The target is a DUF3846 domain-containing protein from Bacillota.

Target sequence: MKILICEPGKHPYEKDIEHTLENLQKIVGGYIQAIYPYDEQVAVICNEDGIFLDLEWNRVVEKYGPIKGTFFICGLDFDDFCDLTDEQIKRYKKRFWNPEMLIPTPDGMIQVVISE

Starting antibody Fv, numbered sequentially along each chain: VH: EVKLHQSGAELVNPGASVKISCKAPGYLFKYFAMEWVKQRPGHGLEWIGEIQPDNGKTNYNEKFKDKATFTADTSSNTAYMQLSSLTSDDSAVYYCAKDRLKYWGQGTTVTVSS VL: DIELTQSPSSMYASLGERVTITCKASQDIYNRLNWFQQKPGKSPKTLIYHASNLLDGVPSRFSGSGSGQDYSLIISSLEFEDMGIYYCLQLYKFPYTFGGGTKLELK

Predicted starting complex, target first:
């Protein structure tokens, strides 16, 4: 299964994995959560408890908010998670290319996109 | 829209067993625990426990560990809950749910006759 | 077990009114709280997860807030279809536990 991995402070990269629960859990560092922030058949997979763990802040994801720790994007159909298309990989690589600095304040989270 | 499909209503005798099924979409079935919940008037909602379909690992609410047994069949994307030694206290609506109770089945009514 | 206390147990509200329902946990649950709606004879429908995250397809008039032990569900402008019973649910520690519910009726 071809996926796009996004680690804190890094540019996203594609990887081909065998999509077993064990492999998905290894990538995110625990139990998985699926998020559906986009109007197409893709899922964002992150650590289910990540925002409550001692992990690095990663990115803000549409409709969900800030994510801690590594997450990945995969394709979705009714039977399984599936490959991203090459077009989707290109588009989501661009979307998440720049690392973000996320600063918690009493009034909420401040997002600073880091160019470099 | 995510849909979980449960088996139909059951009318059963005291002391018998019943097995409730719950089918989910393949990606949701394989990678997430199946949660089971009991609902009765006057007792609210109670979490019975969960099963991880990939490895068969279970977590039972202590209150239900001698009442409920979970199994899962990944080839059919179907989980099962067996309730044993039925009494009138087991008459309820039983729900399956997925992804930390974000998606719920339609419910299965179990009625234990006198 | 972690107890969840909802307030009020029931209420009447008018269309367009702002409605607030509260849930208090017996200990910190670190935002591991869902809100769901149940209409008579229907299955539960989850609205909010992780205290404040709106489930896809849920109207934006619903919102959740809170932290620690104290959480709220807010309906910014009540609509007729919002009548039903609202429950909170903690997912921090086994066994997962539910609030007693808040019945919301049209005034």
């Amino acid at each position: 299964m071809k996926i796009l991995i996004c680690e804190p402070g890094k540019h996203p990269y594609e990887k081909d994995i065998e999509h077993t629960l064990e492999n998905l859990q290894k990538i995110v560092g625990g139990y998985i959560q699926a998020i559906y922030p986009y109007d197409e058949q893709v899922a964002v997979i992150c650590n289910e408890d990540g925002i409550f763990l001692d992990l690095e802040w990663n990115r803000v994801v549409e409709k969900y908010g800030p994510i801690k720790g590594t997450f990945f994007i995969c394709g979705l159909d009714f039977d399984d998670f599936c490959d991203l298309t090459d077009e989707q990989i290109k588009r989501y690589k661009k979307r998440f290319w720049n690392p973000e600095m996320l600063i918690p304040t009493p009034d909420g989270m401040i997002q600073v996109v880091i160019s470099e | 829209e995510v849909k979980l499909h449960q088996s139909g209503a059951e009318l059963v005798n005291p002391g018998a067993s019943v097995k409730i099924s719950c089918k989910a979409p393949g990606y949701l079935f394989k990678y997430f625990a199946m949660e089971w919940v009991k609902q009765r008037p006057g007792h609210g909602l109670e979490w019975i426990g969960e099963i991880q379909p990939d490895n068969g690992k279970t977590n039972y609410n202590e209150k239900f560990k001698d009442k409920a047994t979970f199994t899962a069949d990944t080839s059919s994307n179907t989980a099962y809950m067996q309730l044993s030694s039925l009494t009138s206290d087991d008459s309820a609506v039983y729900y399956c749910a997925k992804d930390r109770l974000k998606y719920w089945g339609q419910g299965t009514t179990v009625t234990v006759s006198s | 077990d972690i107890e969840l206390t909802q307030s009020p147990s029931s209420m009447y509200a008018s269309l367009g009114e702002r409605v607030t329902i509260t849930c208090k946990a017996s200990q910190d649950i670190y935002n591991r709280l869902n809100w769901f709606q149940q209409k008579p004879g229907k299955s539960p429908k989850t609205l909010i997860y992780h205290a404040s995250n709106l489930l896809d397809g849920v109207p934006s008039r619903f919102s959740g807030s809170g932290s620690g032990q104290d959480y709220s569900l807010i309906i910014s402008s009540l609509e007729f279809e919002d009548m039903g019973i609202y429950y909170c649910l903690q997912l921090y520690k086994f066994p997962y536990t539910f609030g007693g519910g808040t019945k919301l009726e049209l005034k």

All structures and binding outcomes here are computer predictions, not measurements.

## Round 1: Two acidic side chains

Heavy K30 forms a salt bridge with target D80, and heavy D54 rests against target L21. Do heavy K30D and D54E push predicted affinity up or down?

Down, sharply. The model finds no convincing way to dock the variant. An acid facing D80 probably turns attraction into repulsion, though the two mutations are not tested separately.

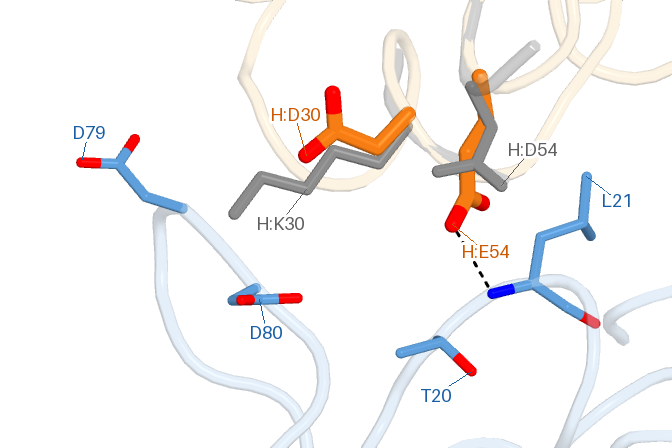
Heavy K30D and D54E near target L21 and D80, with old side chains in gray, new ones in orange and target residues in blue. Each close-up shows one of several predicted models, with close polar atoms joined by dashes; the text follows the consensus of the predictions, so the two can differ.

## Round 2: Arginine and proline

Heavy K102 only grazes target Q33, as light Y30 does target F52. Would ordering heavy K102R with light Y30P give us a better binder?

Yes, a better one is predicted, and both mutations stay. R102 makes a salt bridge with target E48, while P30 remains at the fringe. Arginine's broad charged tip may reach the acid more readily than lysine does.

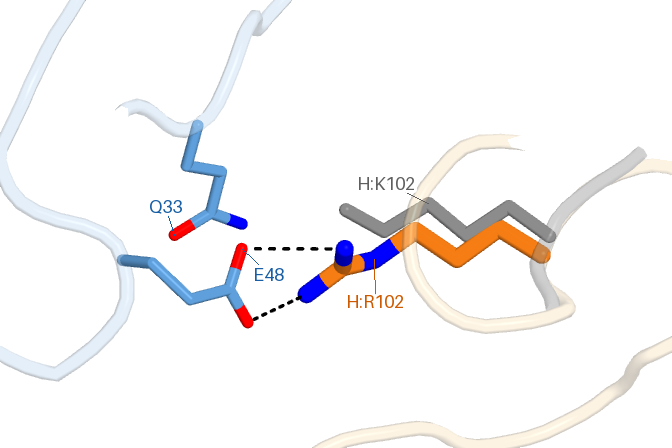
Heavy K102R with target Q33 and E48.

## Round 3: Nonpolar swaps in the light chain

Light N31 and H50 both lean on target F52, and H50 also contacts target E48, hydrogen bonding to its backbone and side chain. Is light N31L plus H50F a gain or a loss?

Seemingly a large loss, with no reliable complex predicted. Phenylalanine keeps a ring but cannot supply histidine's hydrogen bonds, which may be the problem.

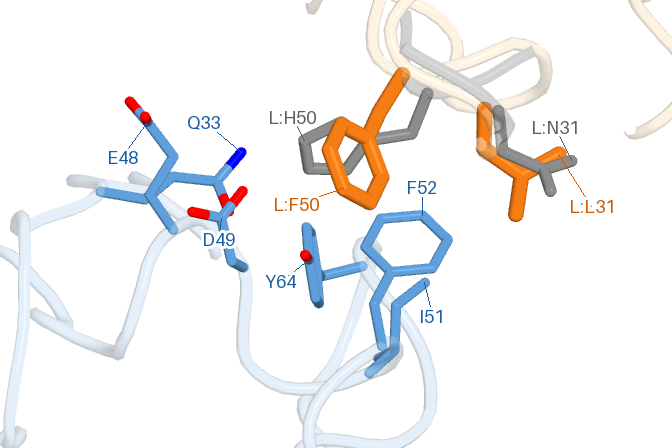
Light H50F and N31L around target E48, D49 and F52.

## Round 4: Light positions 32 and 49

Light R32 pairs with target D49 and lies against F52, while light Y49, in the framework, skims target Q33 and Y64. Which way do light R32N and Y49I move affinity?

Far down, by prediction, and again no trustworthy pose emerges. Short, neutral asparagine cannot replace the salt bridge, although Y49I may share the blame.

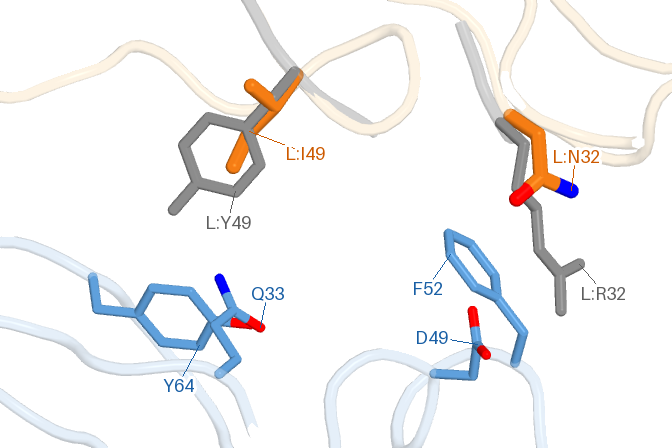
Light R32N and Y49I, overlaid on the earlier design's pose, with target Q33, D49, F52 and Y64.

## Round 5: Three loops at once

Heavy Y31 nestles among target H19, T20, L21, L24 and F81, hydrogen bonding to D80 and the H19 backbone. Heavy D54 touches target L21, and light N31 touches target F52. Would heavy Y31F, heavy D54E and light N31G make a better binder?

Yes, the model expects so, and all three carry forward. F31 gives up the hydrogen bonds but keeps most of the packing, the longer E54 bonds to the L21 backbone, and G31 hardly reaches F52. Nearby, heavy L28 gains contact with target L76, and the backbone of heavy G26 and Y27 bonds to target D79.

No single mutation can claim the credit, but D54E's presence here strengthens the case against K30D in round 1.

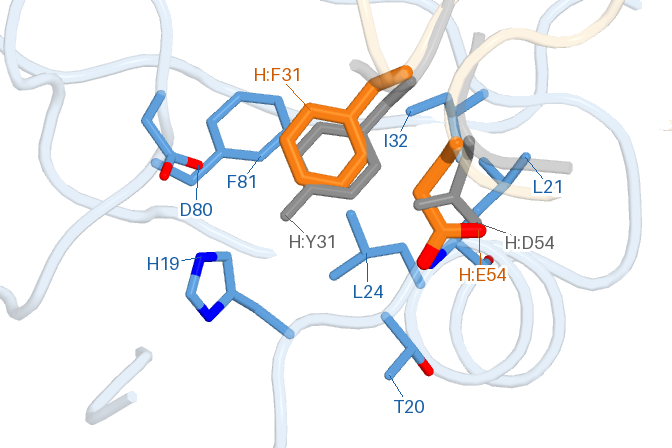
Heavy Y31F and D54E beside target H19, L21, L24, D80 and F81.

## Round 6: A leucine isomer

Heavy L28 sits against target L76, D79, D80 and F81, with a backbone hydrogen bond to D79. Is heavy L28I a gain or a loss?

Seemingly a wash in predicted binding, so leucine stays. Isoleucine touches the same four residues, although heavy positions 26 to 28 lose their backbone bonds to D79. Filling this spot may matter more than keeping each bond.

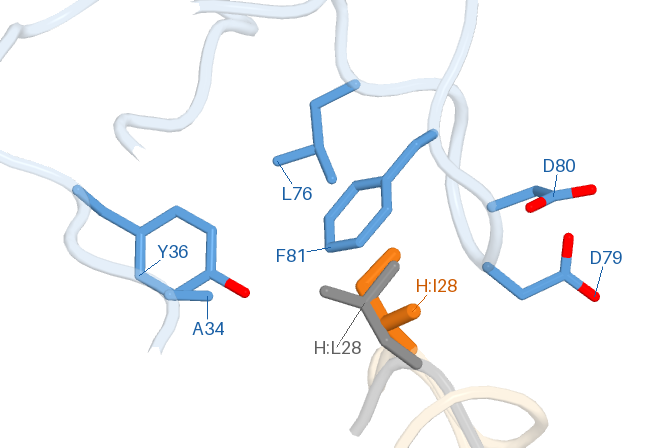
Heavy L28I among target L76, D79, D80 and F81.

## Round 7: Threonine, histidine and leucine

Heavy G26 bonds to target D79 through its backbone, heavy L28 covers target L76 and F81, and heavy Q52 touches target L21. Do heavy G26T, L28H and Q52L raise or lower affinity?

They lower it, the model says. L52 still touches L21, but T26 only brushes the target, and H28 leaves leucine's site to hydrogen bond with target Y36. Abandoning that hydrophobic patch is a plausible cost.

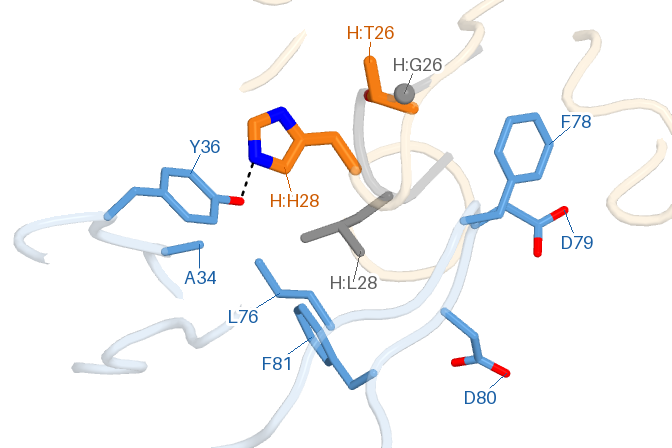
Heavy L28H and G26T with target Y36, L76, D79 and F81.

## Round 8: Larger loop residues

Heavy G26 and F29 each offer a backbone hydrogen bond to target D79, and light P30 lies at the edge of target F52. Would heavy G26L, heavy F29Y and light P30T beat the best design so far?

No, a worse binder is predicted. L26 adds contacts with target D79 and D80, and T30 stays peripheral. However, Y29 has no stable contact, and heavy L28 loses both target L76 and its bond to D79. The added bulk may rearrange the loop.

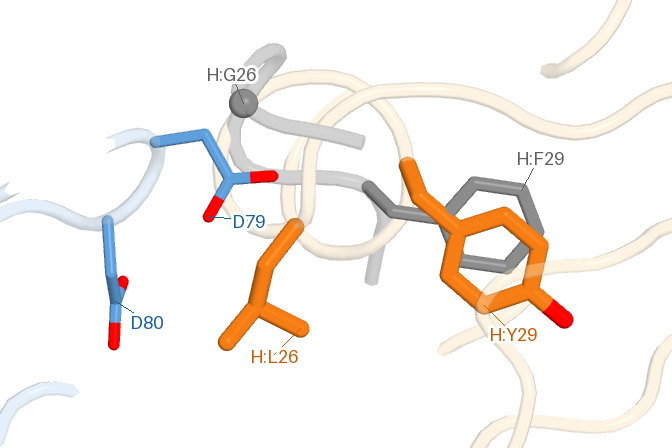
Heavy G26L and F29Y near target D79 and D80, with the old binder overlaid on the new pose.

## Round 9: Heavy position 27

Heavy Y27 now meets target D79 through a backbone hydrogen bond. Is heavy Y27L a gain or a loss?

Seemingly a gain in modelled binding, and this becomes the best design so far. L27 makes the same bond, so the contacts do not explain the improvement.

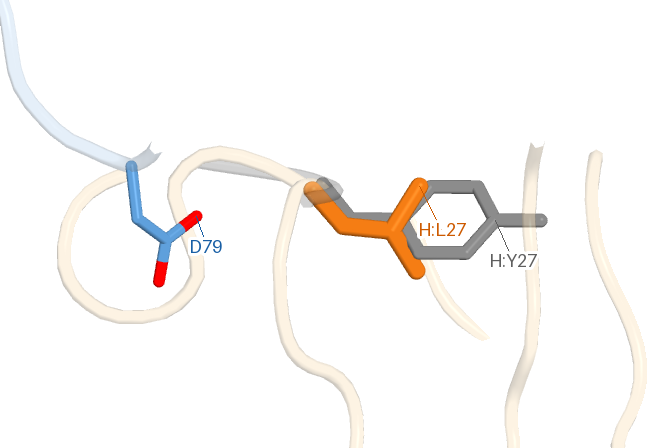
Heavy Y27L beside target D79.

## Round 10: Lysine beside an aspartate

Heavy G26 still bonds to target D79 by its backbone. Does heavy G26K push affinity up or down?

Down, according to the prediction. K26 does form a salt bridge with D79, but heavy L27 and L28 lose their backbone bonds to it, and L28 slips off target L76. All three variants replacing G26 fare worse, suggesting that glycine allows a loop shape that seats L28 well.

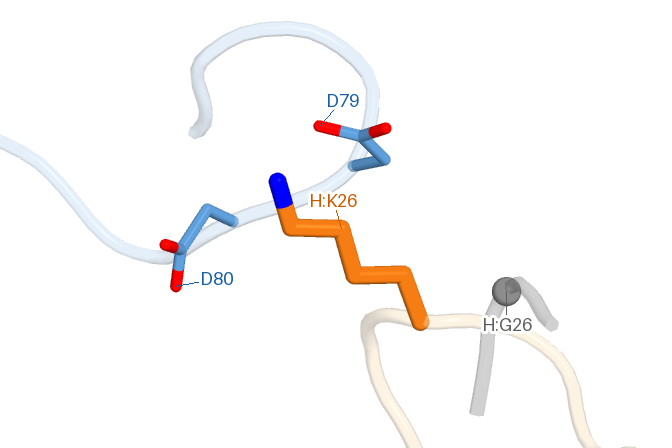
Heavy G26K near target D79 and D80, with the old binder overlaid on the new pose.

## Round 11: Revisiting both positions 31

Heavy F31 lies against target L21, L24 and F81, while light G31 scarcely meets target F52. Would heavy F31Y and light G31N give us a better binder?

No, a weaker one is expected. Y31 regains its hydrogen bonds to target H19 and D80, and N31 returns to F52. Yet heavy L28 leaves target L76, and heavy G26 and L27 lose their bonds to D79. At least one of these two round 5 mutations therefore seems useful, perhaps by letting the heavy loop settle.

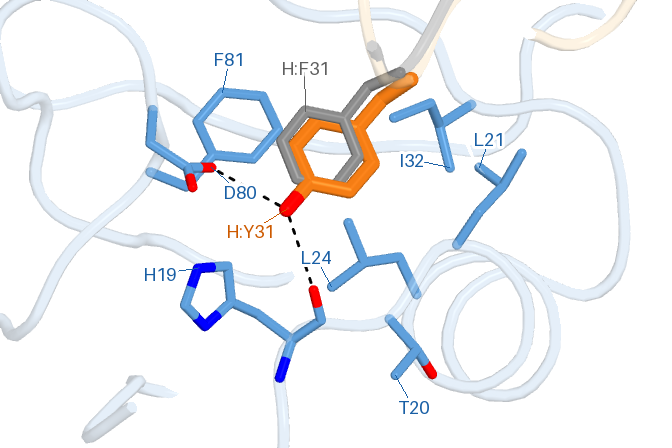
Heavy F31Y among target H19, L21, L24, D80 and F81.

## Round 12: Two phenylalanines and a proline

Heavy F29 bonds to target D79 through its backbone, heavy F31 occupies the patch around target L21, and light P30 grazes target F52. Are heavy F29V, heavy F31T and light P30M a gain or a loss?

Seemingly a severe loss, as the model cannot place the antibody with confidence. Threonine is probably too small and polar for the patch, and valine may support the loop less well.

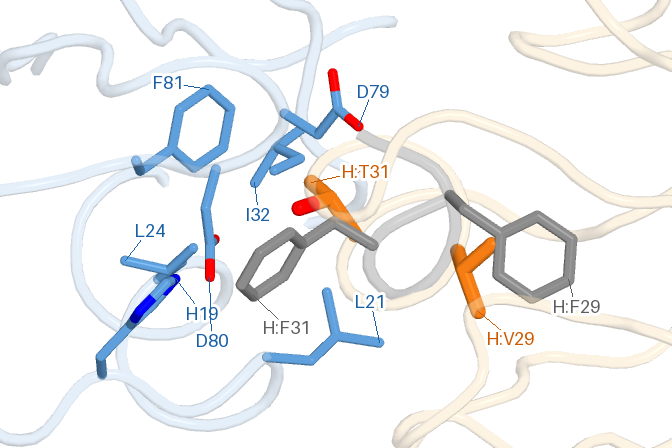
Heavy F31T and F29V near target L21, L24, D79 and F81.

## Round 13: Moving charges around

Heavy L27 bonds to target D79 by its backbone, heavy K30 pairs with target D80, and heavy R100 lies on target E48 while pairing with D49. Where do heavy L27R, K30T and R100Y take affinity?

Downward, in the prediction. R27 reaches target Y36 and L76, Y100 bonds to the backbone of target I32, and T30 makes no lasting contact. These additions apparently cannot offset two lost salt bridges and a loosened heavy L28.

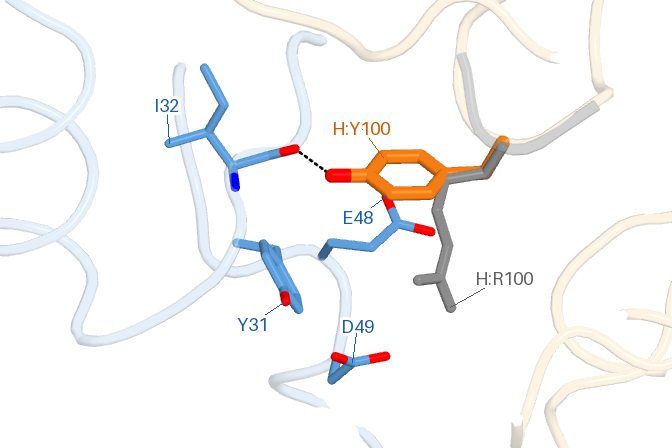
Heavy R100Y with target I32, E48 and D49.

## Round 14: A pair of tyrosines

Heavy F32 rests on target I32 and A34, and light R32 contacts target F52 and forms a salt bridge with D49. Would heavy F32Y and light R32Y improve the binder?

No, it is predicted to be much worse, and the pose shifts. Heavy Y32 trades its packing for a bond to the I32 backbone, while light Y32 only skims target D49 and L53. As in round 4, losing light R32's charge is a suspect, but is not isolated.

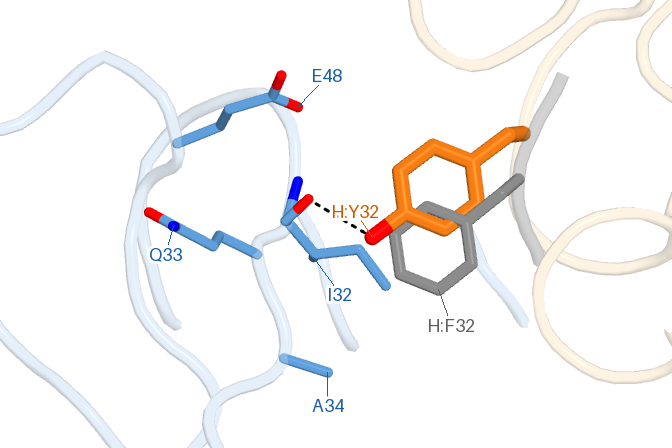
Heavy F32Y with target I32, Q33 and A34.

## Round 15: Heavy position 102

Heavy R102 forms a salt bridge with target E48. Is heavy R102F a gain or a loss?

Seemingly a large loss of computed affinity. F102 finds no steady partner, light H50 loses its hydrogen bonds to E48, and heavy E54 loses its bond to target L21. Since this mutation comes alone, it suggests that the salt bridge steadies the wider interface.

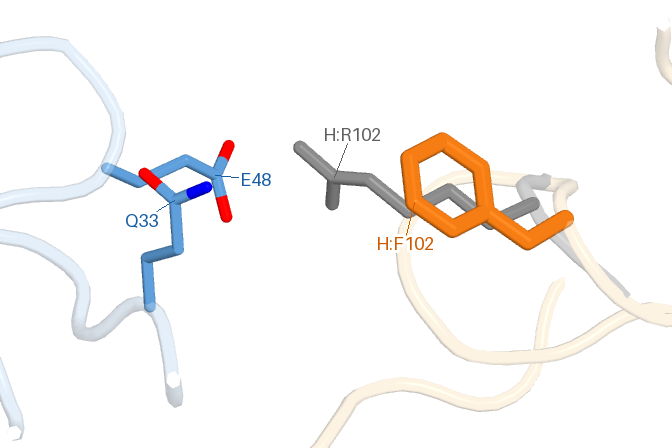
Heavy R102F with target Q33 and E48.

## What this target wants

The best design overall comes from round 9, with heavy Y27L, Y31F, D54E and K102R, and light Y30P and N31G. It is predicted to bind far better than the starting antibody, with a confidently modelled interface.

Final sequence: VH: EVKLHQSGAELVNPGASVKISCKAPGLLFKFFAMEWVKQRPGHGLEWIGEIQPENGKTNYNEKFKDKATFTADTSSNTAYMQLSSLTSDDSAVYYCAKDRLRYWGQGTTVTVSS VL: DIELTQSPSSMYASLGERVTITCKASQDIPGRLNWFQQKPGKSPKTLIYHASNLLDGVPSRFSGSGSGQDYSLIISSLEFEDMGIYYCLQLYKFPYTFGGGTKLELK

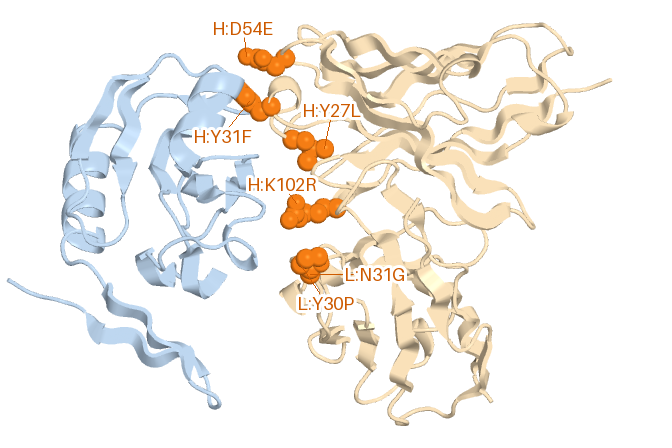
The final complex, with the target in pale blue, the binder in pale orange and side chains that differ from the start as orange spheres.

The predictions favor positive charges facing the target's acids: heavy R102 at E48, heavy R100 and light R32 at D49, and heavy K30 at D80. Light H50 adds hydrogen bonds to E48. The evidence is clearest for R102, since the others change only in combinations.

They also favor hydrophobic side chains on the target's nonpolar patches: leucine or isoleucine at heavy 28 for L76 and F81, phenylalanine at heavy 31 for L21, L24 and F81, and phenylalanine at heavy 32 for I32 and A34. Glycine at heavy 26 and leucine at heavy 27 suit the loop whose backbone holds target D79, while heavy E54 reaches the backbone of target L21.

The predictions argue against removing those positive charges, placing an acid opposite target D80, or enlarging heavy G26. They also warn against chasing an extra hydrogen bond or salt bridge that pulls heavy L28 away from target L76.